The target is a ribosomal protein from the Patescibacteria group, possibly just one domain of it.

Target sequence: MKPKAKKAVKKKVTPKTKVRSKKYQEARKKVDRKRLYSLPEAIKLAQETSISKFNGSIEVHLVVKETGLKGGIKFPHPTGKQTKIAIANEALLKKIEQGKIDFDLLLATPAMMPKLTKYAKILGPKGLMPNPKAGTITDKPEETAKKMAGKTQFKTEVKAPLIHLVIGQVNSKPQELEANFKILIETVGINKINKAIITSTMGPGIKVDLTSI

Starting nanobody, numbered sequentially like the target: QVQLVESGGGLVQAGGSLRLSCAASGNLASFRAVGWYRQTPGSQRELVATIRLLDTNYAGNTNYVDSVKGRFTISGDNAKNTVYLQMSSLKPEDTAVYYCNLVSRPDEDGDSDEYWGQGTQVTVSS

Modelled complex:
């Protein structure tokens, strides 16, 4: 018996230029697209316009003045995401060679660095190569990992002056989201920030009035 | 204009595995997130998994509805402009049409565009 040429899928969604879900359209109606919201209002609205049933992320998108901005932030409140830090060793190198990269930061001793340079084509484009300025080359990788475990890393896109970061979850207390947002702005530097947008992962964006913080 | 094509659905026995693929005609780096939705007849589409695309490492940027946590894994391959949903330990209640959805980064007014595929049927038999 020949395999069926026809898939079991009966429903075809015709692609159109901009097809938005009913839930997204309803959420978007709650947001005035021309208005800058105070920080408390923006946070409340971002929580209210979350589309998912699960406890999603609250994200901040910053338009900044230049590329190349990067750093680490210790948020005063948990964001619901933890930085996964790996320490380079022989077993990890085999995983990297196989393309299995499940970490956000890579620490290495100076002695390990010659072995890591062989993987620069894999690690470099992902921003994962250890370097002295980031403090990721260290004689004491376990101690360094412990110090970094509470920090969130940020950087601009390679070709655009945009920073994207999670500051918490939809069910976080609004005051915790406010505190985390303020620390983000202070760490990046308000004079380097042109615009700030808060959103849930799948929800509409909400423009923040930075003069109100 | 981005087009999405889901594939990898089919009939599988309970306890089995499937891997769904969502291939995008455009560059995935232009999007902030992908969601996998599922829909049974007579119901609205339900978001079951998300992956944020704007970070350097996808592994820390996923979320799942409780009913699939530990069984489903969402992942991306930027070189192939493809997002995957690996489904294991499948149950009859996972039977649905599965859709992928891409969401663009917010514009200056905070607006995002969504793109949908045509869906792929997953059927889990007892």
């Amino acid at each position: 018996m020949k395999p069926k040429a026809k898939k079991a899928v009966k429903k075809k969604v015709t692609p159109k230029t901009k097809v938005r879900s009913k839930k997204y359209q309803e959420a978007r109606k709650k947001v005035d697209r021309k208005r800058l919201y105070s920080l408390p209002e923006a946070i409340k609205l971002a929580q209210e316009t979350s589309i998912s049933k699960f406890n999603g992320s609250i994200e901040v998108h910053l338009v900044v003045k230049e590329t190349g901005l990067k750093g680490g932030i210790k948020f005063p409140h948990p964001t619901g995401k933890q930085t996964k830090i790996a320490i380079a060793n022989e077993a990890l190198l085999k995983k990297i060679e196989q393309g299995k990269i499940d970490f956000d930061l890579l620490l290495a001793t100076p002695a390990m660095m010659p072995k890591l340079t062989k993987y620069a084509k894999i690690l470099g484009p992902k921003g994962l190569m250890p370097n002295p300025k980031a403090g990721t080359i260290t004689d004491k990788p376990e101690e360094t990992a412990k110090k970094m475990a509470g920090k969130t890393q940020f950087k601009t896109e390679v070709k655009a002056p945009l920073i994207h970061l999670v500051i918490g979850q939809v069910n976080s207390k609004p005051q915790e989201l406010e505190a985390n947002f303020k620390i983000l702005i202070e760490t990046v530097g308000i004079n380097k920030i042109n615009k700030a947008i808060i959103t849930s992962t799948m929800g509409p964006g909400i423009k923040v009035d930075l003069t109100s913080i | 204009q981005v087009q999405l094509v889901e594939s990898g659905g089919g009939l599988v026995q309970a306890g089995g595995s499937l891997r769904l693929s969502c291939a995008a005609s455009g560059n995935l780096a232009s999007f902030r997130a992908v969601g996998w939705y599922r829909q049974t007849p007579g119901s609205q589409r339900e978001l079951v998994a998300t992956i944020r695309l704007l970070d350097t490492n996808y592994a820390g940027n996923t979320n799942y509805v409780d009913s699939v946590k530990g069984r489903f894994t969402i992942s991306g391959d930027n070189a192939k402009n493809t997002v995957y949903l690996q489904m294991s330990s499948l149950k009859p209640e996972d039977t649905a049409v599965y859709y992928c959805n891409l969401v663009s980064r917010p514009d200056e007014d905070g607006d995002s565009d969504e793109y949908w595929g045509q869906g792929t049927q997953v059927t889990v038999s007892s």

Nothing here is measured in a lab: every structure and every outcome is a computed prediction.

## Round 1: CDR2 and CDR3

The thing to know about Thr50Asp + Asp113Phe is that it weakens the predicted interaction with the target, so the starting design remains the running best. Binder Thr50 rests against target Phe54 and Met202, whereas aspartate keeps only Phe54. Phe113 adds target Arg20 to the existing Lys18 contact. The binder shifts, and its Arg52 loses a salt bridge to target Glu59. A charge beside two hydrophobic side chains may be costly, but neither change is tested alone.

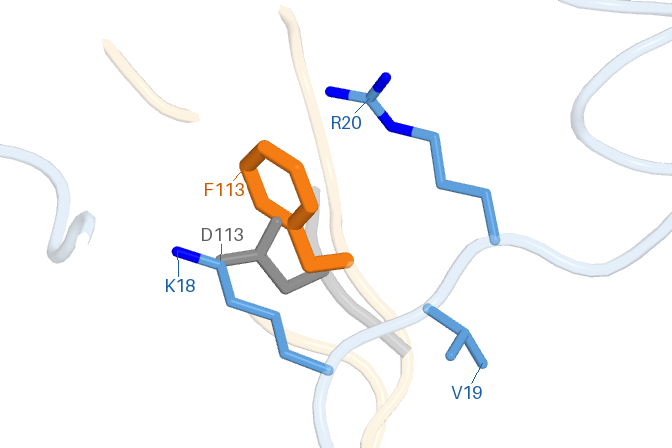
Asp113Phe beside target Lys18, Val19 and Arg20, with the old side chain gray, the new one orange and target residues blue. Dashes in these pictures mark polar contacts in a single prediction; a bond that most other predictions lack is treated as absent in the text.

## Round 2: Position 111

The modelled grip of the Asp111Tyr variant neither tightens nor loosens, and the running best stands. Binder Asp111 forms salt bridges with target Arg20, Arg28 and Arg33. In a shifted pose, tyrosine hydrogen-bonds to Arg28 and lies against Arg28 and Arg33. Aromatic rings pair well with arginine, which may offset the lost charge.

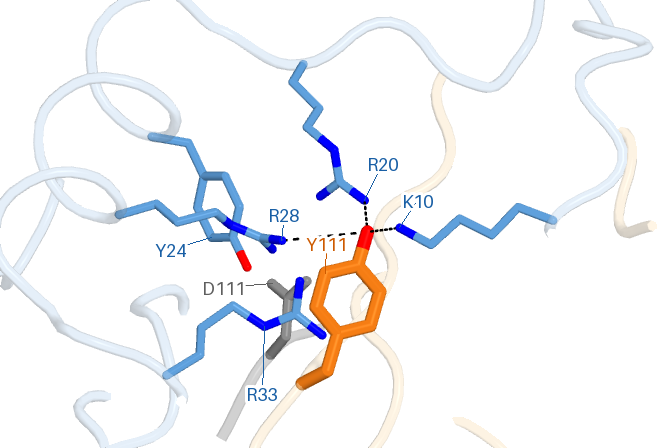
Asp111Tyr with target Arg20, Tyr24, Arg28 and Arg33.

## Round 3: CDR1 and CDR3

Applied to this binder, Ala33Ser + Asp109Trp + Glu114Asp is predicted to be highly detrimental to binding, and is discarded. Ser33 gains a hydrogen bond to the backbone of target Thr201. Trp109 replaces a salt bridge to target Lys207 with a backbone hydrogen bond, and Asp114 leaves target Ser21 and Tyr24 to pair with Arg20. As the pose moves, binder residues 108, 110 and 111 each lose a polar link, suggesting a broadly disturbed CDR3.

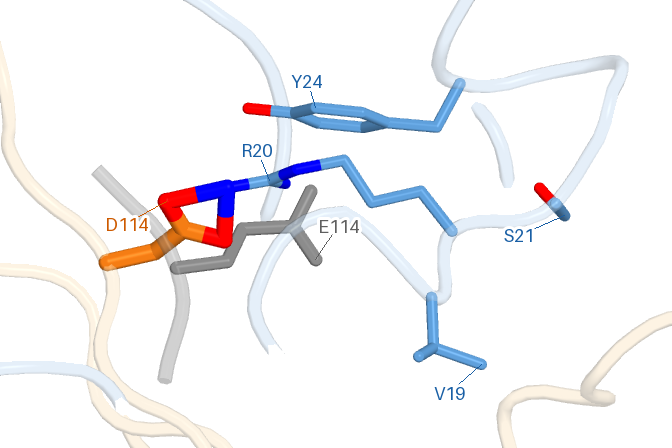
Glu114Asp with target Val19, Arg20, Ser21 and Tyr24.

## Round 4: Two glycines

The thing to know about Gly35Ile + Gly110Leu is that it weakens the computed interaction, so it is dropped. Ile35 reaches target Met202, which glycine only grazes. Leu110 meets target Val63, Lys195, Ala196 and Ile197, but gives up a backbone-to-backbone hydrogen bond with Gly205. The binder moves, and its Arg32 loses a bond to the backbone of target Ser200. The added bulk may displace more than it contributes.

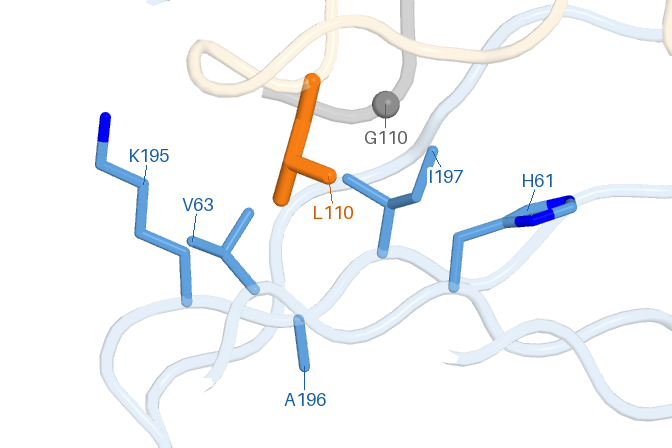
Gly110Leu near target Val63, Lys195, Ala196 and Ile197, with the old binder overlaid on the new pose.

## Round 5: Position 33

The predicted grip of the Ala33Ser variant loosens, and the change is not kept. Binder Ala33 lightly brushes target Thr201 and Met202. Serine brushes only Met202, without the hydrogen bond of round 3, and the pose shifts. An unpaired hydroxyl may be unwelcome here, though such faint contacts explain little.

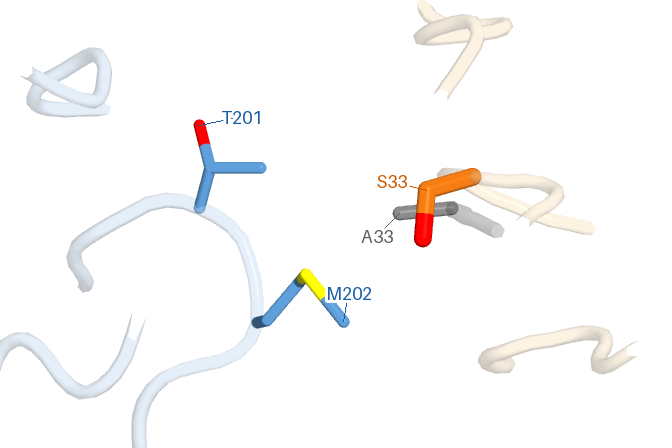
Ala33Ser beside target Thr201 and Met202.

## Round 6: Position 103

Applied to this binder, Val103Leu is predicted to be beneficial for binding, and it becomes the running best. In CDR3, valine touches only target Met202, while the longer leucine also reaches Tyr24. With no other change involved, the likely explanation is better hydrophobic packing between these two target side chains.

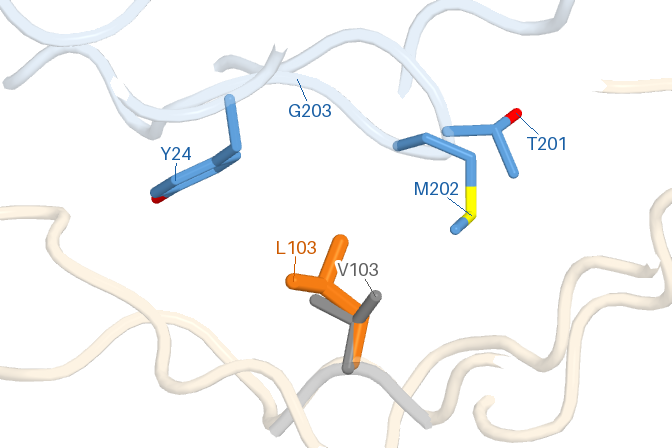
Val103Leu with target Tyr24, Thr201, Met202 and Gly203.

## Round 7: Positions 105 and 111

The thing to know about Arg105Tyr + Asp111Glu is that it leaves the predicted interaction about where it is, so the running best stays. Tyr105 trades a salt bridge with target Glu157 for packing against His61 and His164. Glu111 keeps the bridges to target Arg28 and Arg33 and adds Arg20, which Asp111 no longer reaches in the running best. The pose shifts and binder Leu103 loses target Tyr24, so gains and losses may cancel.

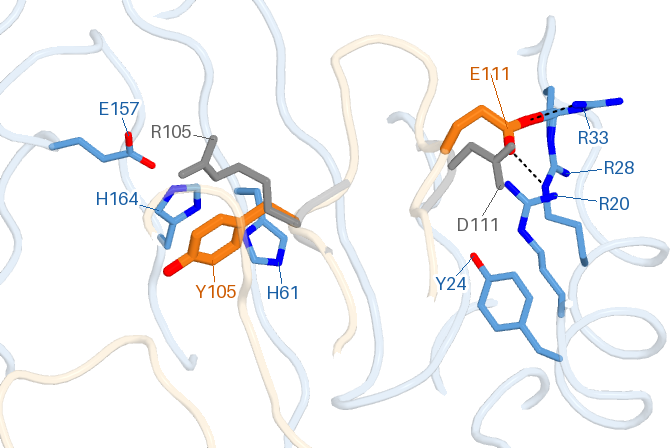
Arg105Tyr + Asp111Glu with target Arg20, Arg28, Arg33, His61, Glu157 and His164.

## Round 8: All three CDRs

The modelled grip of the Arg32Glu + Thr56Ser + Ser112Tyr variant loosens sharply, and it is set aside. No reliable pose emerges, so only the old contacts can be read. Binder Arg32 hydrogen-bonds to target Thr199 and the backbone of Ser200, Thr201 and Gly203. Thr56 hardly meets the target, and the backbone of Ser112 bonds to target Tyr24. Glutamate cannot donate arginine's hydrogen bonds, making position 32 a plausible but unproven cause.

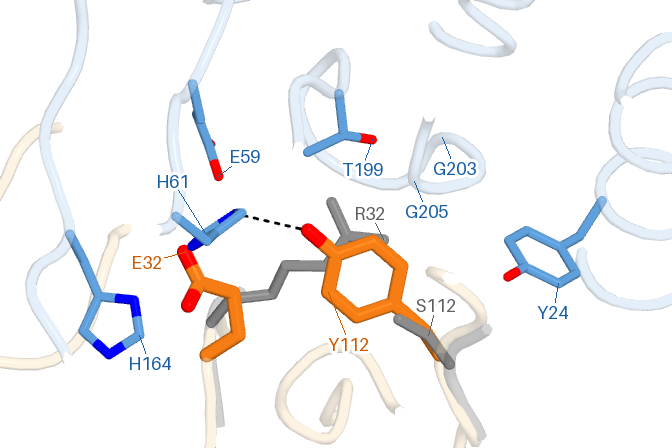
Arg32Glu + Ser112Tyr with target Tyr24, Glu59, Thr199 and Gly203.

## Round 9: CDR2 and CDR3

Applied to this binder, Thr56Val + Gly110Asp + Glu114Asp is predicted to be detrimental to binding, and is not retained. Val56 turns a glancing contact with target Lys155 into packing. Asp110 contacts target Arg33 and Lys207 but forfeits the Gly205 backbone bond. Asp114 again exchanges target Tyr24 for Arg20, and binder Leu103 also loses Tyr24. The new contacts seem insufficient to repay these losses.

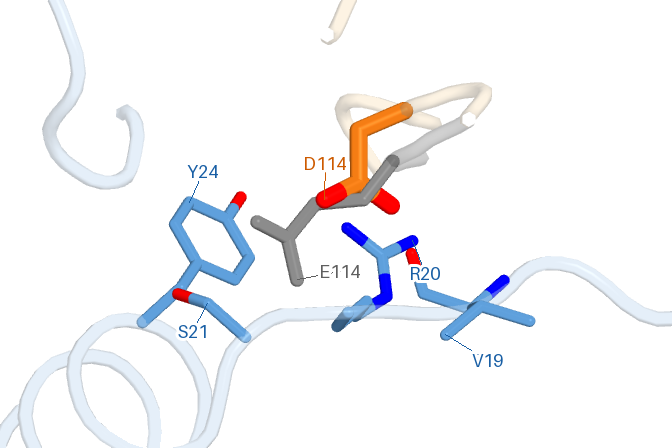
Glu114Asp with target Val19, Arg20, Ser21 and Tyr24.

## Round 10: Position 111

The thing to know about Asp111His is that it leaves the computed interaction essentially unchanged, and the running best holds. Histidine replaces the salt bridges to target Arg28 and Arg33 with packing against both and hydrogen bonds to Arg20 and Arg28. As with tyrosine, a polar ring appears to be an adequate substitute.

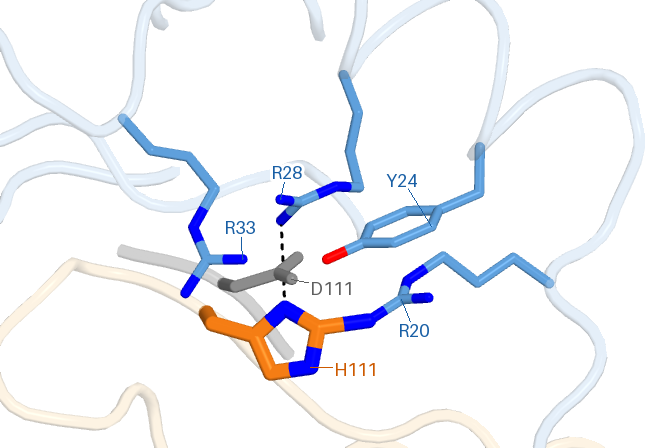
Asp111His with target Arg20, Tyr24, Arg28 and Arg33.

## Round 11: Position 111

The predicted grip of the Asp111Gly variant neither tightens nor loosens, so aspartate stays. Glycine loses both salt bridges and only skims target Tyr24 and Arg28. This revises the reading of rounds 2 and 10: the rings may have had little to compensate for. Salt bridges can contribute little when water solvates the separate charges nearly as well.

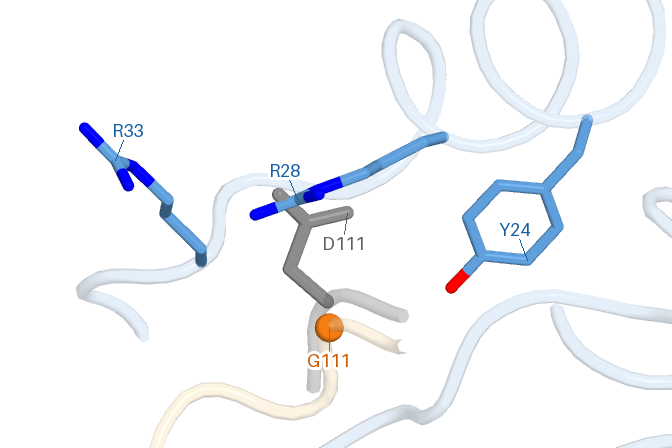
Asp111Gly with target Tyr24, Arg28 and Arg33.

## Round 12: Position 110

Applied to this binder, Gly110Pro is predicted to be neutral for binding, and is not carried forward. Proline lacks a backbone NH, and the bond to target Gly205 disappears. Its ring instead rests on target Ile197 and Lys207. That bond is evidently replaceable, so its loss alone probably does not explain rounds 4 and 9.

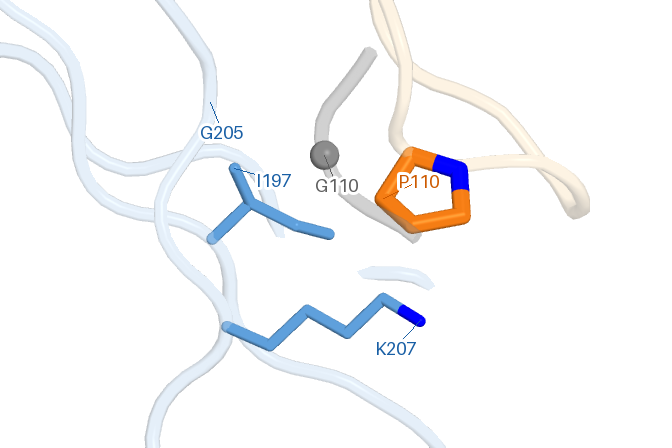
Gly110Pro with target Ile197, Gly205 and Lys207.

## Round 13: Positions 101 and 106

The thing to know about Asn101Tyr + Pro106Phe is that it strengthens the predicted interaction, and both changes join Val103Leu in the running best. Tyr101 packs against target Met202, which asparagine scarcely reaches. Phe106 keeps proline's contacts with target His61 and Ile197 and extends to Thr199 and Gly205. Binder Arg32 loses two hydrogen bonds, but the larger rings plausibly bury enough surface to outweigh that. Their individual contributions are unknown.

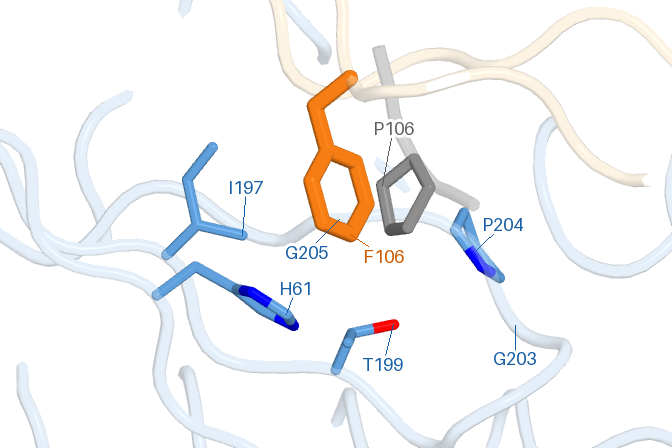
Pro106Phe with target His61, Ile197, Thr199 and Gly205.

## Round 14: Three charges in CDR3

The computed grip of the Arg105Phe + Asp109Pro + Asp111Gly variant loosens greatly, and it is discarded. Phe105 leaves target Glu157 for His61 and His164. Pro109 loses salt bridges to target Lys34 and Lys207 and finds no stable partner. Gly111 makes just a backbone bond to target Arg28, and the pose moves. Since Asp111Gly alone is neutral in an earlier design, suspicion falls on the other two changes or on removing several charges together.

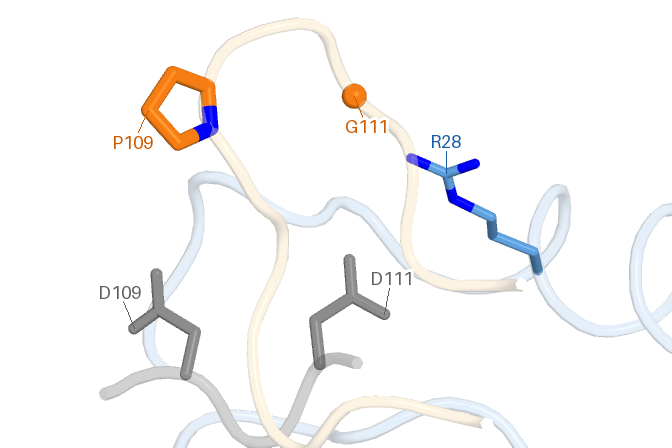
Asp109Pro + Asp111Gly with target Arg28, the old binder overlaid on the new pose.

## Round 15: Positions 111 and 112

Applied to this binder, Asp111Ser + Ser112Asp is predicted to be detrimental to binding, leaving the running best in place. Ser111 swaps its salt bridges for a hydrogen bond to target Arg33, while Asp112 bridges to Arg28 and bonds to Tyr24. Binder Gly110 loses its link to target Gly205. Given the tolerance at 111, position 112 may be the sensitive one, although the contacts do not show why.

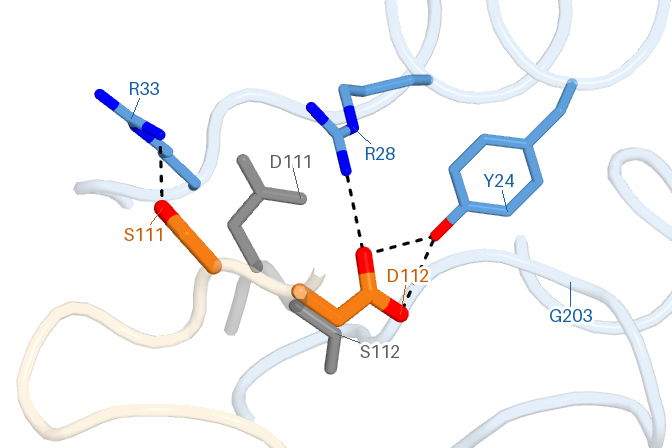
Asp111Ser + Ser112Asp with target Tyr24, Arg28 and Arg33.

## Round 16: The start of CDR3

The thing to know about Tyr101Arg + Leu103Phe + Arg105Ile is that it greatly weakens the modelled interaction, so it is dropped. Arg101 abandons target Met202 for a hydrogen bond to Ser21. Phe103 still touches target Tyr24 and Met202, while Ile105 loses the Glu157 bridge with nothing steady in return. The pose shifts, perhaps because of crowding at 103 or the added charge near a basic target helix.

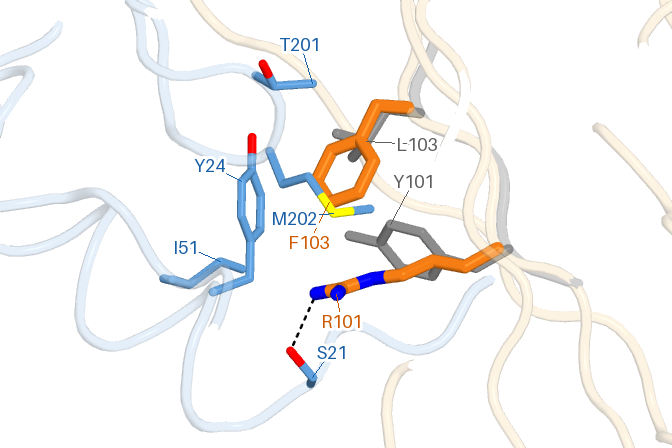
Tyr101Arg + Leu103Phe with target Ser21, Tyr24 and Met202.

## Round 17: CDR2 and CDR3

The predicted grip of the Ala59Gly + Leu103Ile + Arg105Tyr variant loosens, and the running best is unchanged. Binder position 59 is marginal before and after. Ile103 retains target Tyr24 and Met202, and Tyr105 exchanges Glu157 for His61, Leu162 and His164. The binder shifts, and its Asp109 loses the bridge to target Lys207. Tyr105 also appears in the neutral round 7, so it cannot simply be blamed; isoleucine's different branching may matter.

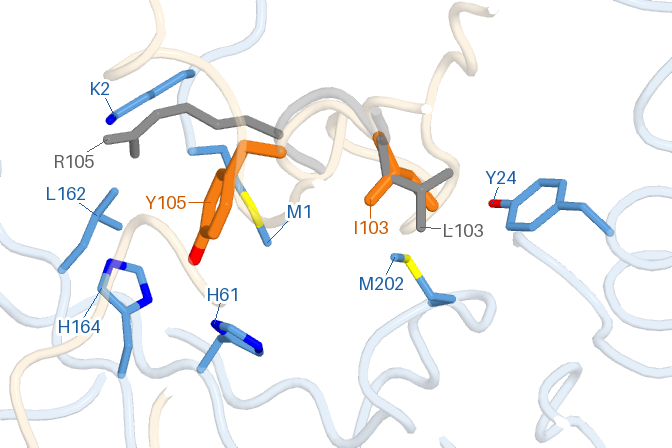
Leu103Ile + Arg105Tyr with target Tyr24, His61, Leu162, His164 and Met202.

## Round 18: All three CDRs

Applied to this binder, Val34Ala + Arg52Asn + Glu114Leu is predicted to be beneficial for binding, and all three enter the running best. Position 34 remains at the fringe of target Met202. Asn52 replaces the salt bridge to target Glu59 with a hydrogen bond, removing a positive charge that starts out close to target Lys81. Leu114 loses a hydrogen bond to target Gln25 but gives Tyr24 a nonpolar partner. The pose shifts, bringing binder Tyr58 against target Lys81 and taking binder Tyr101 off Met202. Less repulsion and better packing could both contribute.

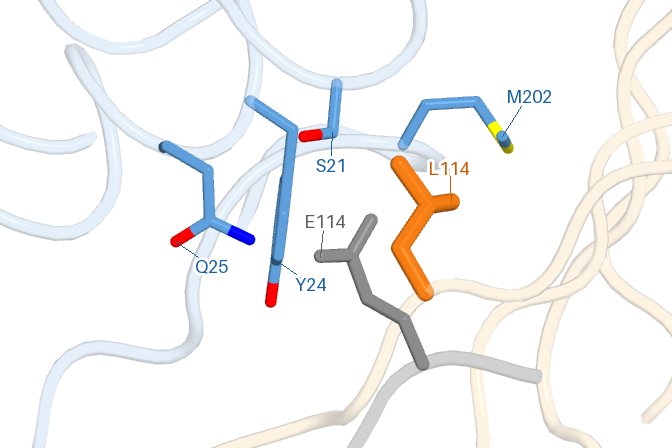
Glu114Leu with target Ser21, Tyr24, Gln25 and Met202.

## The final design

The best design carries Val34Ala + Arg52Asn + Asn101Tyr + Val103Leu + Pro106Phe + Glu114Leu. It is predicted to bind far better than the start, with a confidently modelled interface.

Final sequence: QVQLVESGGGLVQAGGSLRLSCAASGNLASFRAAGWYRQTPGSQRELVATINLLDTNYAGNTNYVDSVKGRFTISGDNAKNTVYLQMSSLKPEDTAVYYCYLLSRFDEDGDSDLYWGQGTQVTVSS

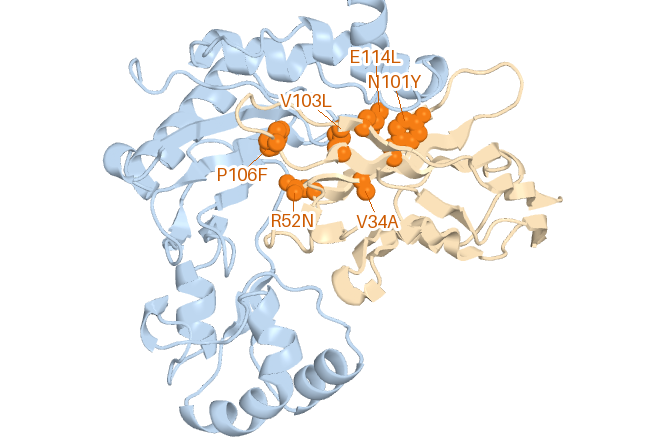
The whole final complex, with the target pale blue, the binder pale orange and side chains that differ from the start as orange spheres.

## What this target wants

The predictions favor well-fitted hydrophobic packing. The clearest case is leucine at binder position 103, spanning target Tyr24 and Met202. Phenylalanine at 106, over target His61 and Ile197, and leucine at 114, against Tyr24, fit the same picture, though both arrive with other changes.

The favored designs surround this packing with polar contacts. Binder Arg32 bonds to the target backbone at Thr201 and Gly203, and neutral Asn52 meets target Glu59. Binder Arg105 pairs with target Glu157, and Asp109 with Lys34 and Lys207. Binder Tyr58, Asn61 and Asn63 gather around target Lys81, while Leu47 and Val65 cover target Phe54, but these five positions are untested. Position 111 accepts acidic, aromatic or minimal side chains despite facing target arginines.

The predictions disfavor serine at binder position 33. More tentatively, because the evidence comes from combined changes, they argue against acids at 32 and 50, aspartate at 112 or 114, added bulk at both 35 and 110, and stripping several charges from CDR3 at once.